# Antibody mutations at the surface of a DUF2815 family protein

A lysine projects from a strand of the target, a DUF2815 family protein, and meets both the heavy and light chains of the starting antibody Fv. All structures and outcomes described here are computed predictions, and none has been measured in an experiment.

Target: MARSADIKAPLARLAFTDSLFKPQERDNGKKQWGCSLLWPKGTDLSALEKAAVDAAVEEWGDKAAQMIKDKLIHSPFLDGDGPQGKNKETGKEHMGFPGHRFIRVISGEEYRPKLVNRQVLPITDKADCASGMLAYAVVNAFTWENKEKGKGISFGVSMIQVAKDDGVRLGGSGGGGNPEQFFEKIEDAGDAPDTTKSGAGAAGLFE

Starting design: VH: QITLKESGPTLVKPTQTLTLTCTVSGFSLTKYRVHWIRQPPGKALEWLGVIFGSGTTFYNAAFMSRLTITKDNSKNQVVLTMNNMDPVDTATYYCARTAIGKTYFEYWGQGTLVTVSS VL: DIQMTQSPSSLSASVGDRVTITCKASQDLLEFVAWYQQKPGKAPKLLIYDASKLQTGVPDRFSGSGYGTDFTFTISSLQPEDIATYFCQQDVSFPQTFGQGTKLEIK

Backbone model:
């Protein structure tokens, strides 16, 4: 298993945040923390795409880019208008997923993600980190391989900062917030929003 | 074997700019974040800032107006630049590394004492 | 910034004694506290992370506990080589902050 560097994801809409407060059992019997991060289609996700390619290149070498292009590697980037954006039992669209790209972010049971508010203070109450809120996350891409699913890339999460509550809830009621007061300069000092964009080739590989 | 080593001047005059270099071995700066932390004589450690593998930086607000962290991934070097040094900035300066996704410091350099006096 | 207040600031104990150091945070940290040992003239060494998890290669006489704002670091049977200053650290938010330290001496 290879991992990319940690990166700060673009401002995302949170979904399925209950798993940030109680780890959920996976198919393999292991528990994990997690949620979904959503962006409107067209959002610049090049930093995430580069992280995914970096992990793939470390694991599978120079052929990784071609393997991704040939769809031989499960993409972590999901289409909110596709099957993954719908309840598998009812077929109904998950609220907030149409018109969005998304990723699932996870952490093993022993590595609880750190949740902080706009003042960079710990969040302990579900009401302060609810589905529909806007957040930044520190994530890394990692590779996996198993007999049933083949090869894939997923994202790990170590920290989530709830940046803004604009009243949107994916199943709840809203609040307010000020996104300008988080992670004192987690981004480069107010420069271009895309300071880590180095892989123009990476940006096209997951489309 | 993972190592970090700080190098640079041990004596700086007030108002001068301090430049310290952390040379790393046994890991890639494209993957691991590196922090700068200082310890004034007999006082608590003070976190200064971090540079991520991506090049993204975060600074302690108390120092951010005069602090810059840069790196050269191919030379395995992380550079601290601190402007307008003052005698209160006399401290041992450390670089330190965390694991991916962690914020506790598993590996430290030996530190370098920087004295700021006229 | 999250303030970390250690107690006591210094401590004198005999070899074989149980030593306890406390750290109080200005905010709820959940389990996210680390403990370091720093010997004179040396860099800090990580002992405990996530309040109670022992770093690889650290002797099991060192332990930690706590959740929320009150954290405890314990040496179950003090050894001569444990003379050092010990620090707590919150590692949940930037800027990461440290306790002022507890200087441990042998009687």
């Amino acid at each position: 298993m290879a991992r990319s560097a940690d990166i700060k994801a673009p401002l995302a809409r949170l979904a399925f945040t209950d798993s940030l407060f109680k780890p959920q059992e996976r198919d393999n019997g292991k528990k994990q923390w997690g949620c979904s991060l959503l962006w409107p289609k067209g959002t610049d996700l090049s930093a995430l795409e580069k992280a995914a390619v970096d992990a793939a290149v470390e694991e599978w070498g120079d052929k990784a880019a071609q393997m991704i292009k040939d769809k031989l590697i499960h993409s972590p980037f999901l289409d909110g208008d596709g099957p993954q954006g719908k309840n598998k039992e009812t077929g109904k669209e998950h609220m907030g997923f149409p018109g969005h790209r998304f990723i699932r972010v996870i952490s093993g049971e022993e590595y609880r993600p750190k949740l902080v508010n706009r003042q960079v203070l710990p969040i302990t109450d579900k009401a302060d980190c609810a589905s529909g809120m806007l957040a930044y996350a520190v994530v890394n891409a990692f590779t996996w391989e198993n007999k049933e699913k083949g090869k894939g890339i997923s994202f790990g999460v170590s920290m989530i900062q709830v940046a803004k509550d604009d009243g949107v809830r994916l199943g709840g009621s809203g609040g307010g917030g000020n996104p300008e007061q988080f992670f004192e300069k987690i981004e480069d000092a107010g420069d271009a929003p895309d300071t880590t964009k180095s892989g123009a080739g990476a940006a096209g590989l997951f489309e | 074997q993972i190592t970090l080593k700080e190098s640079g001047p041990t004596l700086v005059k007030p108002t001068q700019t301090l430049t310290l270099t952390c040379t790393v071995s046994g890991f890639s700066l494209t993957k691991y974040r590196v922090h700068w932390i200082r310890q004034p004589p007999g006082k608590a450690l003070e976190w200064l800032g971090v540079i991520f593998g991506s090049g993204t930086t975060f600074y302690n607000a108390a120092f951010m107006s005069r602090l810059t962290i840069t790196k050269d991934n191919s030379k395995n070097q992380v550079v601290l630049t601190m402007n307008n040094m003052d005698p209160v900035d006399t401290a041992t300066y450390y670089c330190a590394r965390t694991a991916i996704g962690k914020t506790y410091f598993e590996y430290w350099g030996q530190g370098t004492l920087v004295t700021v006096s006229s | 910034d999250i303030q970390m207040t250690q107690s006591p600031s210094s401590l004198s104990a005999s070899v074989g004694d149980r030593v306890t150091i406390t750290c109080k945070a200005s905010q709820d940290l959940l389990e996210f506290v680390a403990w370091y040992q720093q010997k004179p003239g040396k860099a800090p060494k990580l002992l405990i992370y996530d309040a109670s998890k022992l770093q690889t290669g650290v002797p099991d006489r060192f332990s930690g506990s706590g959740y929320g704002t009150d954290f405890t670091f314990t040496i179950s049977s003090l050894q001569p080589e444990d003379i050092a200053t010990y620090f707590c650290q919150q590692d949940v938010s930037f800027p990461q902050t440290f306790g002022q330290g507890t200087k441990l001496e042998i009687k």

Numbering runs sequentially along each chain and follows no antibody convention. The lysine, target K114, forms a salt bridge with light D91 and a hydrogen bond with heavy T103. The light chain also covers target R112, V120, P122 and T124, while the heavy chain reaches target R3 and D6 near the N-terminus. Each new design is made from the best design so far and compared with it.

Design 1. Is predicted binding to the target diminished in the light L29→K variant? Result: Yes, greatly diminished. Light L29, in CDR-L1, only grazes target P122, yet the lysine variant cannot be placed reliably on the target. So slight a contact does not explain the loss. The leucine may support the loop's shape through hydrophobic packing, a job poorly suited to a charged side chain.

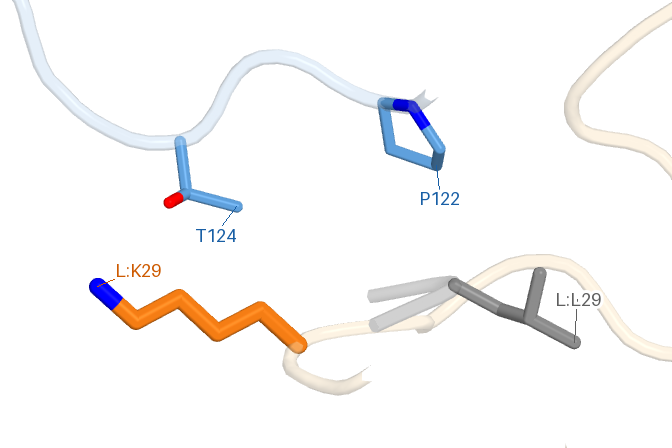
Light L29→K is shown with the old side chain in gray, the new one in orange, and target P122 and T124 in blue. Here and below, any dashes link polar atoms that lie close in one sampled model; the text counts only contacts that most of the models share.

Design 2. Suppose heavy T57→R + light E31→Y + light F32→P were present. Would the antibody be expected to become a poorer binder? Result: Yes, a far poorer one. In CDR-L1, light E31 forms a salt bridge with target R112, and light F32 rests against target R112 and K114. Heavy T57, in CDR-H2, merely brushes target D188. The variant has no dependable pose. Losing both the charge pair and the ring's packing is a plausible cause, though no single mutation can be blamed.

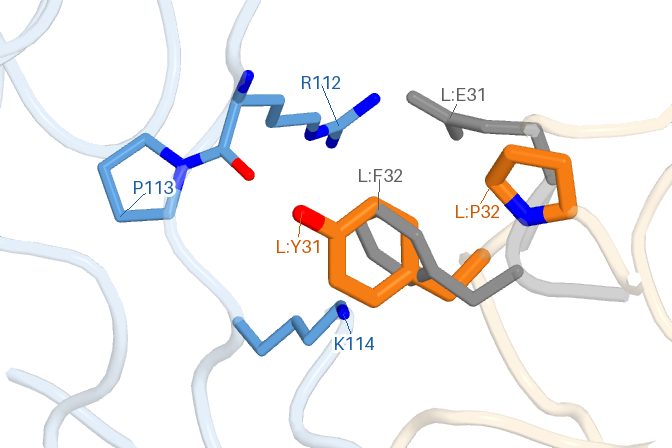
Light E31→Y + light F32→P are shown with target R112, P113 and K114.

Design 3. Could you check whether heavy S54→D gives the target a stronger predicted partner than the best design so far? Result: Yes, a stronger partner. The CDR-H2 serine lies against target T196, whereas the aspartate lies against target I7. The pose shifts, and light Q27 gains contact with target P122. The aspartate forms no salt bridge, so the benefit may come from this reseating more than from its charge. The mutation is carried forward.

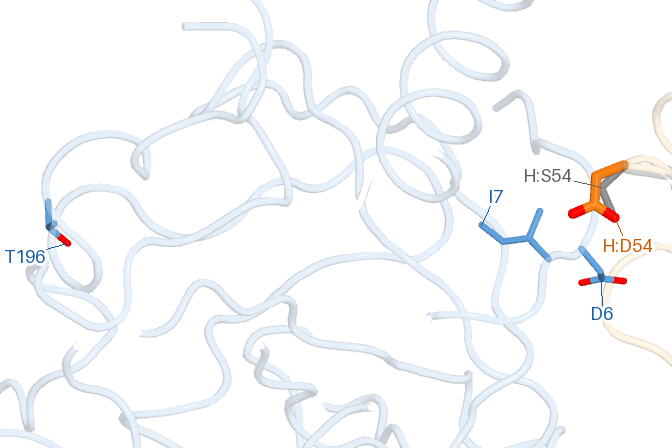
Heavy S54→D is shown with target D6, I7 and T196.

Design 4. Which direction does modelled binding move with light L30→E? Result: Sharply downward. Light L30, in CDR-L1, nestles against target R112 and T124, and with glutamate no convincing complex emerges. An acid near an arginine may look attractive, but light E31 already pairs with that charge. Position 30 seems to need nonpolar surface instead.

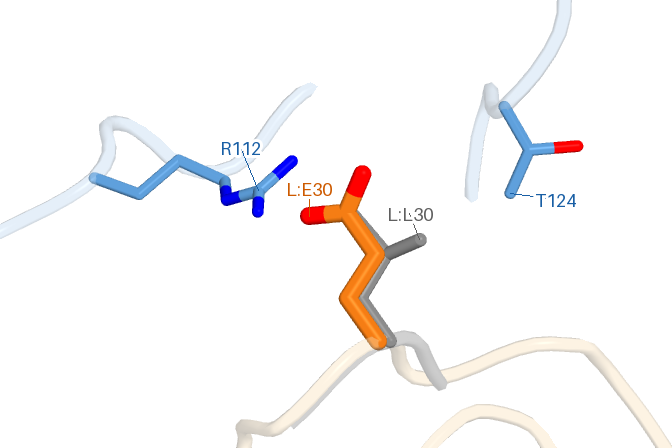
Light L30→E is shown with target R112 and T124.

Design 5. Is predicted binding diminished in the heavy R33→N variant? Result: No; it is enhanced. The CDR-H1 arginine presses against target D6 and forms a salt bridge with it, while asparagine makes a hydrogen bond to the same residue. The shorter, neutral side chain may satisfy the aspartate at less cost in lost flexibility and displaced water. The mutation is kept alongside heavy S54→D.

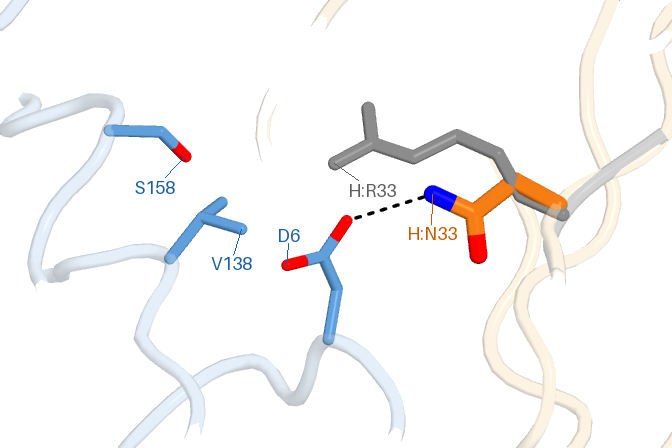
Heavy R33→N is shown with target D6, V138 and S158.

Design 6. Suppose heavy K102→G were present. Would the antibody be predicted to bind more poorly? Result: Yes, much more poorly. Heavy K102, in CDR-H3, lies against target Y111, and the glycine variant finds no reliable placement. Lysine's long carbon chain can cover part of an aromatic ring. Glycine removes that surface and may also loosen the loop.

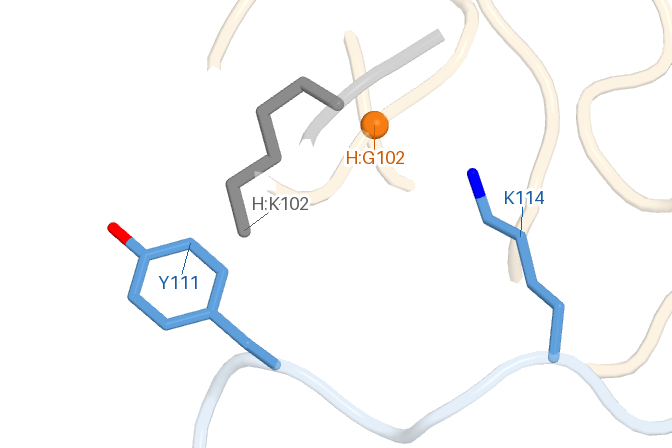
Heavy K102→G is shown with target Y111 and K114.

Design 7. Does heavy I100→W + heavy T103→E + light D28→P give the target a stronger predicted partner? Result: No, a far weaker one. Beforehand, in CDR-H3, heavy I100 touches target R3 and N140 and heavy T103 hydrogen-bonds to target K114, while light D28 in CDR-L1 touches target T124. The variant adopts a different pose. Its tryptophan meets target R13, P40 and H100, its proline meets target R118 and Q119, and its glutamate sits near the like charge of target D166. The original fit apparently cannot accommodate this combination, but the individual effects cannot be separated.

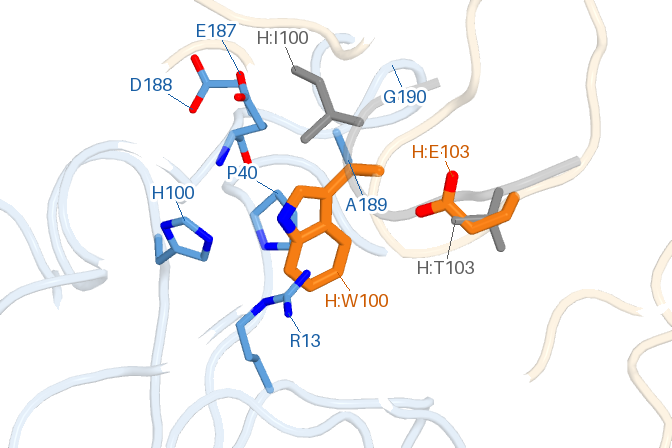
Heavy I100→W + heavy T103→E are shown with target residues including R13, P40 and H100.

Design 8. Which direction does computed binding move with light L30→D? Result: Steeply downward. The leucine that covers target R112 and T124 is again replaced, and again no trustworthy pose results. Two acids of different lengths fare alike, which suggests that the trouble is negative charge or lost hydrophobic contact more than reach.

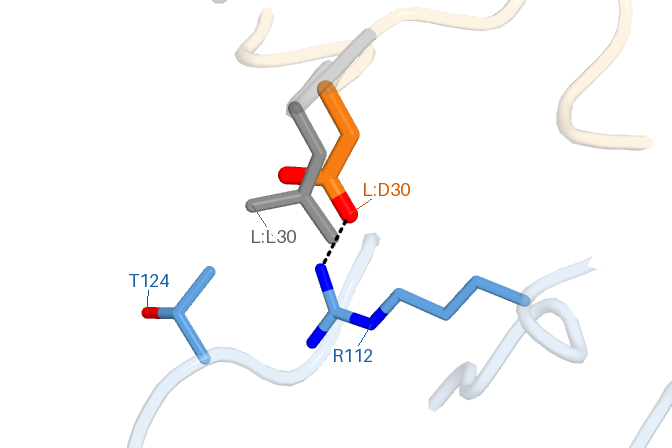
Light L30→D is shown with target R112 and T124.

Design 9. Is predicted binding diminished in the heavy F58→Y variant? Result: No, it is about the same. The CDR-H2 phenylalanine skims target K8. Tyrosine settles against target F183, but heavy F52 loses contact with target V138, so gain and loss may cancel. The best design so far retains phenylalanine.

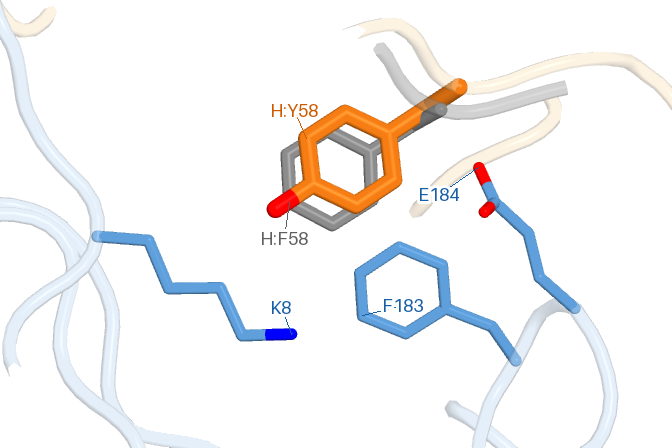
Heavy F58→Y is shown with target K8, F183 and E184.

Design 10. Suppose heavy D54→N + heavy T57→K + light L30→F were present. Would the antibody be expected to become a poorer binder? Result: No, a better one. Heavy N54 keeps the contact with target I7, and heavy position 57 has no lasting target contact before or after. Light F30 covers target R112 and T124, as leucine does. Elsewhere, framework residue light Y67 gains a hydrogen bond to target R112, and light V92 gains contact with target K114. An aromatic ring can pack well against arginine, which may help, but no design isolates that mutation. All three are carried forward.

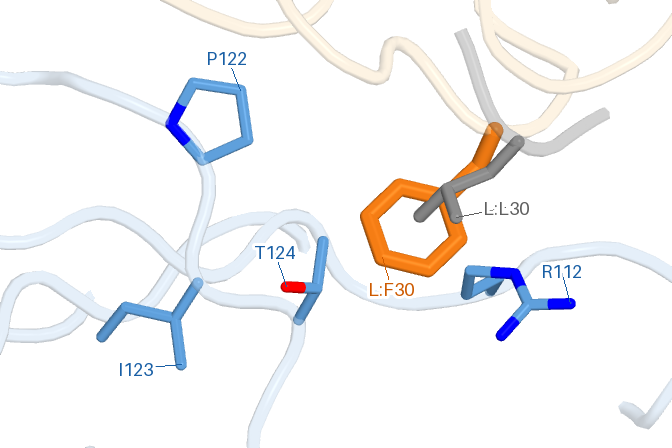
Light L30→F is shown with target R112, P122, I123 and T124.

Design 11. Could you check whether heavy T56→I + heavy G101→L + light S93→W gives the target a stronger predicted partner? Result: No, a much weaker one. Heavy I56, in CDR-H2, reaches target K8, where threonine has no consistent contact. Heavy L101, in CDR-H3, keeps glycine's backbone hydrogen bond to target D6 and adds packing against target V139, N140, G156 and S158. Light W93, in CDR-L3, touches target V116, V120 and M159 but gives up serine's hydrogen bond to the V120 backbone. Light V92 also loses contact with target K114. These losses, or strain from the added bulk, may outweigh the new packing.

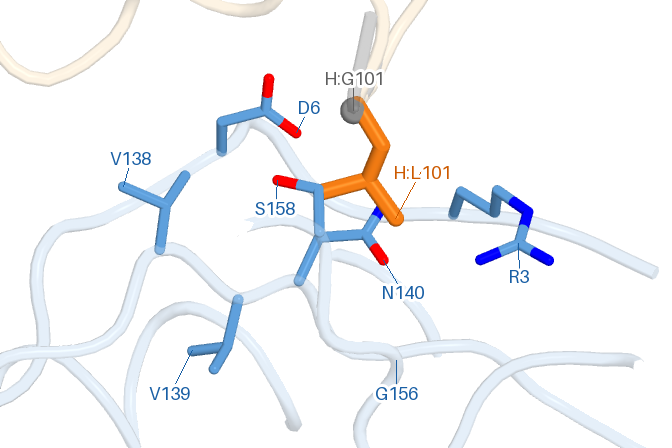
Heavy G101→L is shown with target residues including D6, V139, N140, G156 and S158.

Design 12. Which direction does modelled binding move with heavy N54→R? Result: Far downward. Asparagine rests against target I7, whereas arginine finds no stable partner and the antibody takes a different pose. Since serine, aspartate and asparagine are all accommodated, arginine's length or positive charge is the likely obstacle.

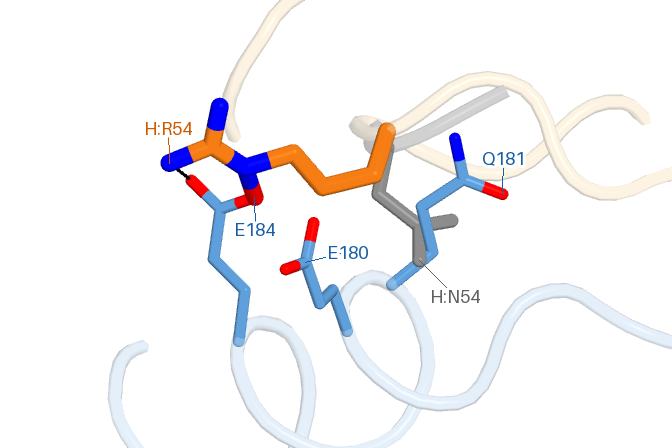
Heavy N54→R is shown with target E180, Q181 and E184.

Design 13. Is predicted binding diminished in the heavy F58→W + heavy I100→N + heavy K102→F variant? Result: Yes, severely diminished. In the best design so far, heavy F58 contacts target K8 and F183, heavy I100 contacts target R3 and N140, and heavy K102 contacts target Y111. The variant cannot be positioned with confidence. A larger ring, a polar replacement for isoleucine and a rigid replacement for lysine could each disturb the packing, and their shares are unknown.

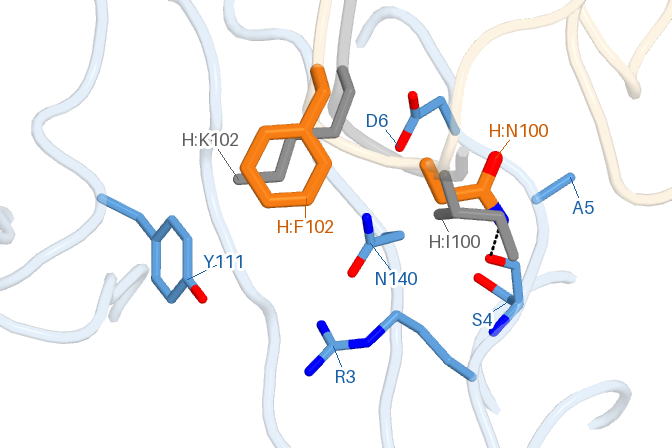
Heavy I100→N + heavy K102→F are shown with target residues including R3, Y111 and N140.

Design 14. Suppose light D91→S were present. Would the antibody be predicted to become a poorer binder? Result: Yes, a far poorer one. The CDR-L3 aspartate holds target K114 through a salt bridge and a backbone hydrogen bond, while serine scarcely reaches it. The pose shifts, heavy T103 loses its hydrogen bond to that lysine, and light Q27 parts from target L121. The charge pair thus appears to help position both chains.

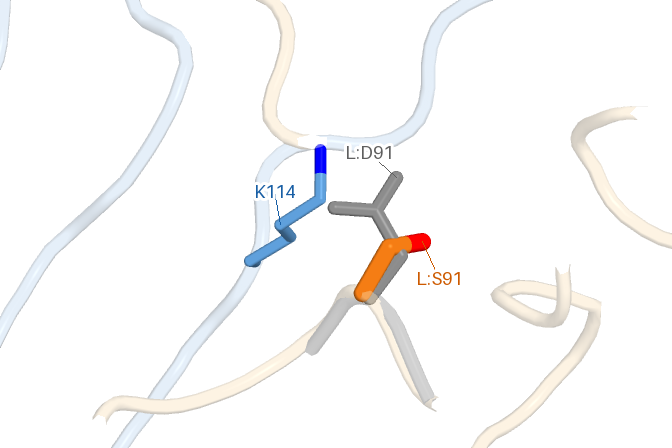
Light D91→S is shown with target K114.

Design 15. Does heavy F52→N give the target a stronger predicted partner? Result: No, a much weaker one. The CDR-H2 phenylalanine lies against target D6 and V138. The variant sits in a different pose, with asparagine hydrogen-bonding to the backbone of target G167 and touching target V168. A small amide probably cannot replace the ring's broad surface at the original site.

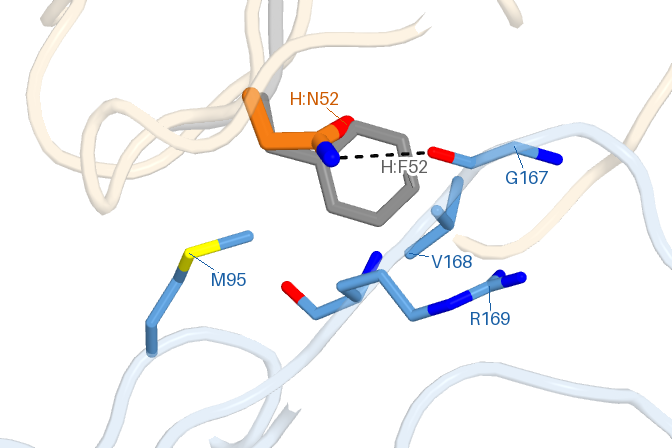
Heavy F52→N is shown with target M95, G167, V168 and R169.

The best overall is design 10, which has a confidently modelled interface and is predicted to bind far better than the starting design. Relative to the start, it carries heavy R33→N + heavy S54→N + heavy T57→K + light L30→F.

Final design: VH: QITLKESGPTLVKPTQTLTLTCTVSGFSLTKYNVHWIRQPPGKALEWLGVIFGNGTKFYNAAFMSRLTITKDNSKNQVVLTMNNMDPVDTATYYCARTAIGKTYFEYWGQGTLVTVSS VL: DIQMTQSPSSLSASVGDRVTITCKASQDLFEFVAWYQQKPGKAPKLLIYDASKLQTGVPDRFSGSGYGTDFTFTISSLQPEDIATYFCQQDVSFPQTFGQGTKLEIK

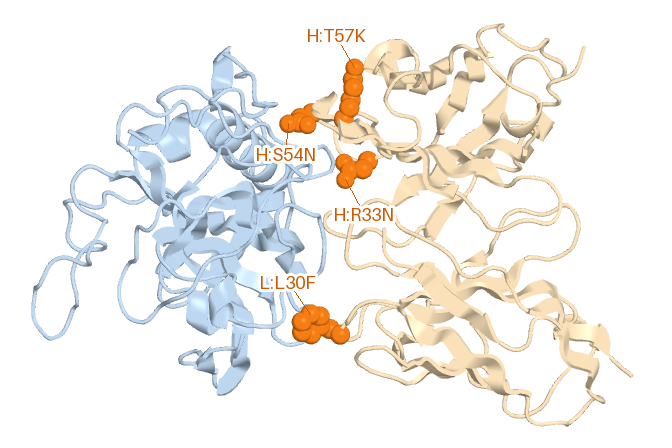
The whole final complex is shown with the target in pale blue, the antibody in pale orange, and the side chains that differ from the start as orange spheres.

What does this target want from a binder? On the light chain, the predictions favor aspartate at 91 to pair with target K114, and a hydrophobic residue at 30 against target R112 and T124, with phenylalanine in the best combination. They also favor keeping leucine at light 29. Light E31, F32 and S93 supply a salt bridge, aromatic packing and a hydrogen bond, though they are changed only in combinations.

On the heavy chain, the predictions favor asparagine at 33 facing target D6, phenylalanine at 52 over target D6 and V138, compact aspartate or asparagine at 54 beside target I7, and lysine at 102 along target Y111. Heavy 58 accepts phenylalanine or tyrosine.

The predictions disfavor lysine at light 29, acids at light 30, arginine at heavy 54, and trimming the side chains at light 91, heavy 52 or heavy 102. They also argue against adding several bulky residues at once, even where these touch more of the target.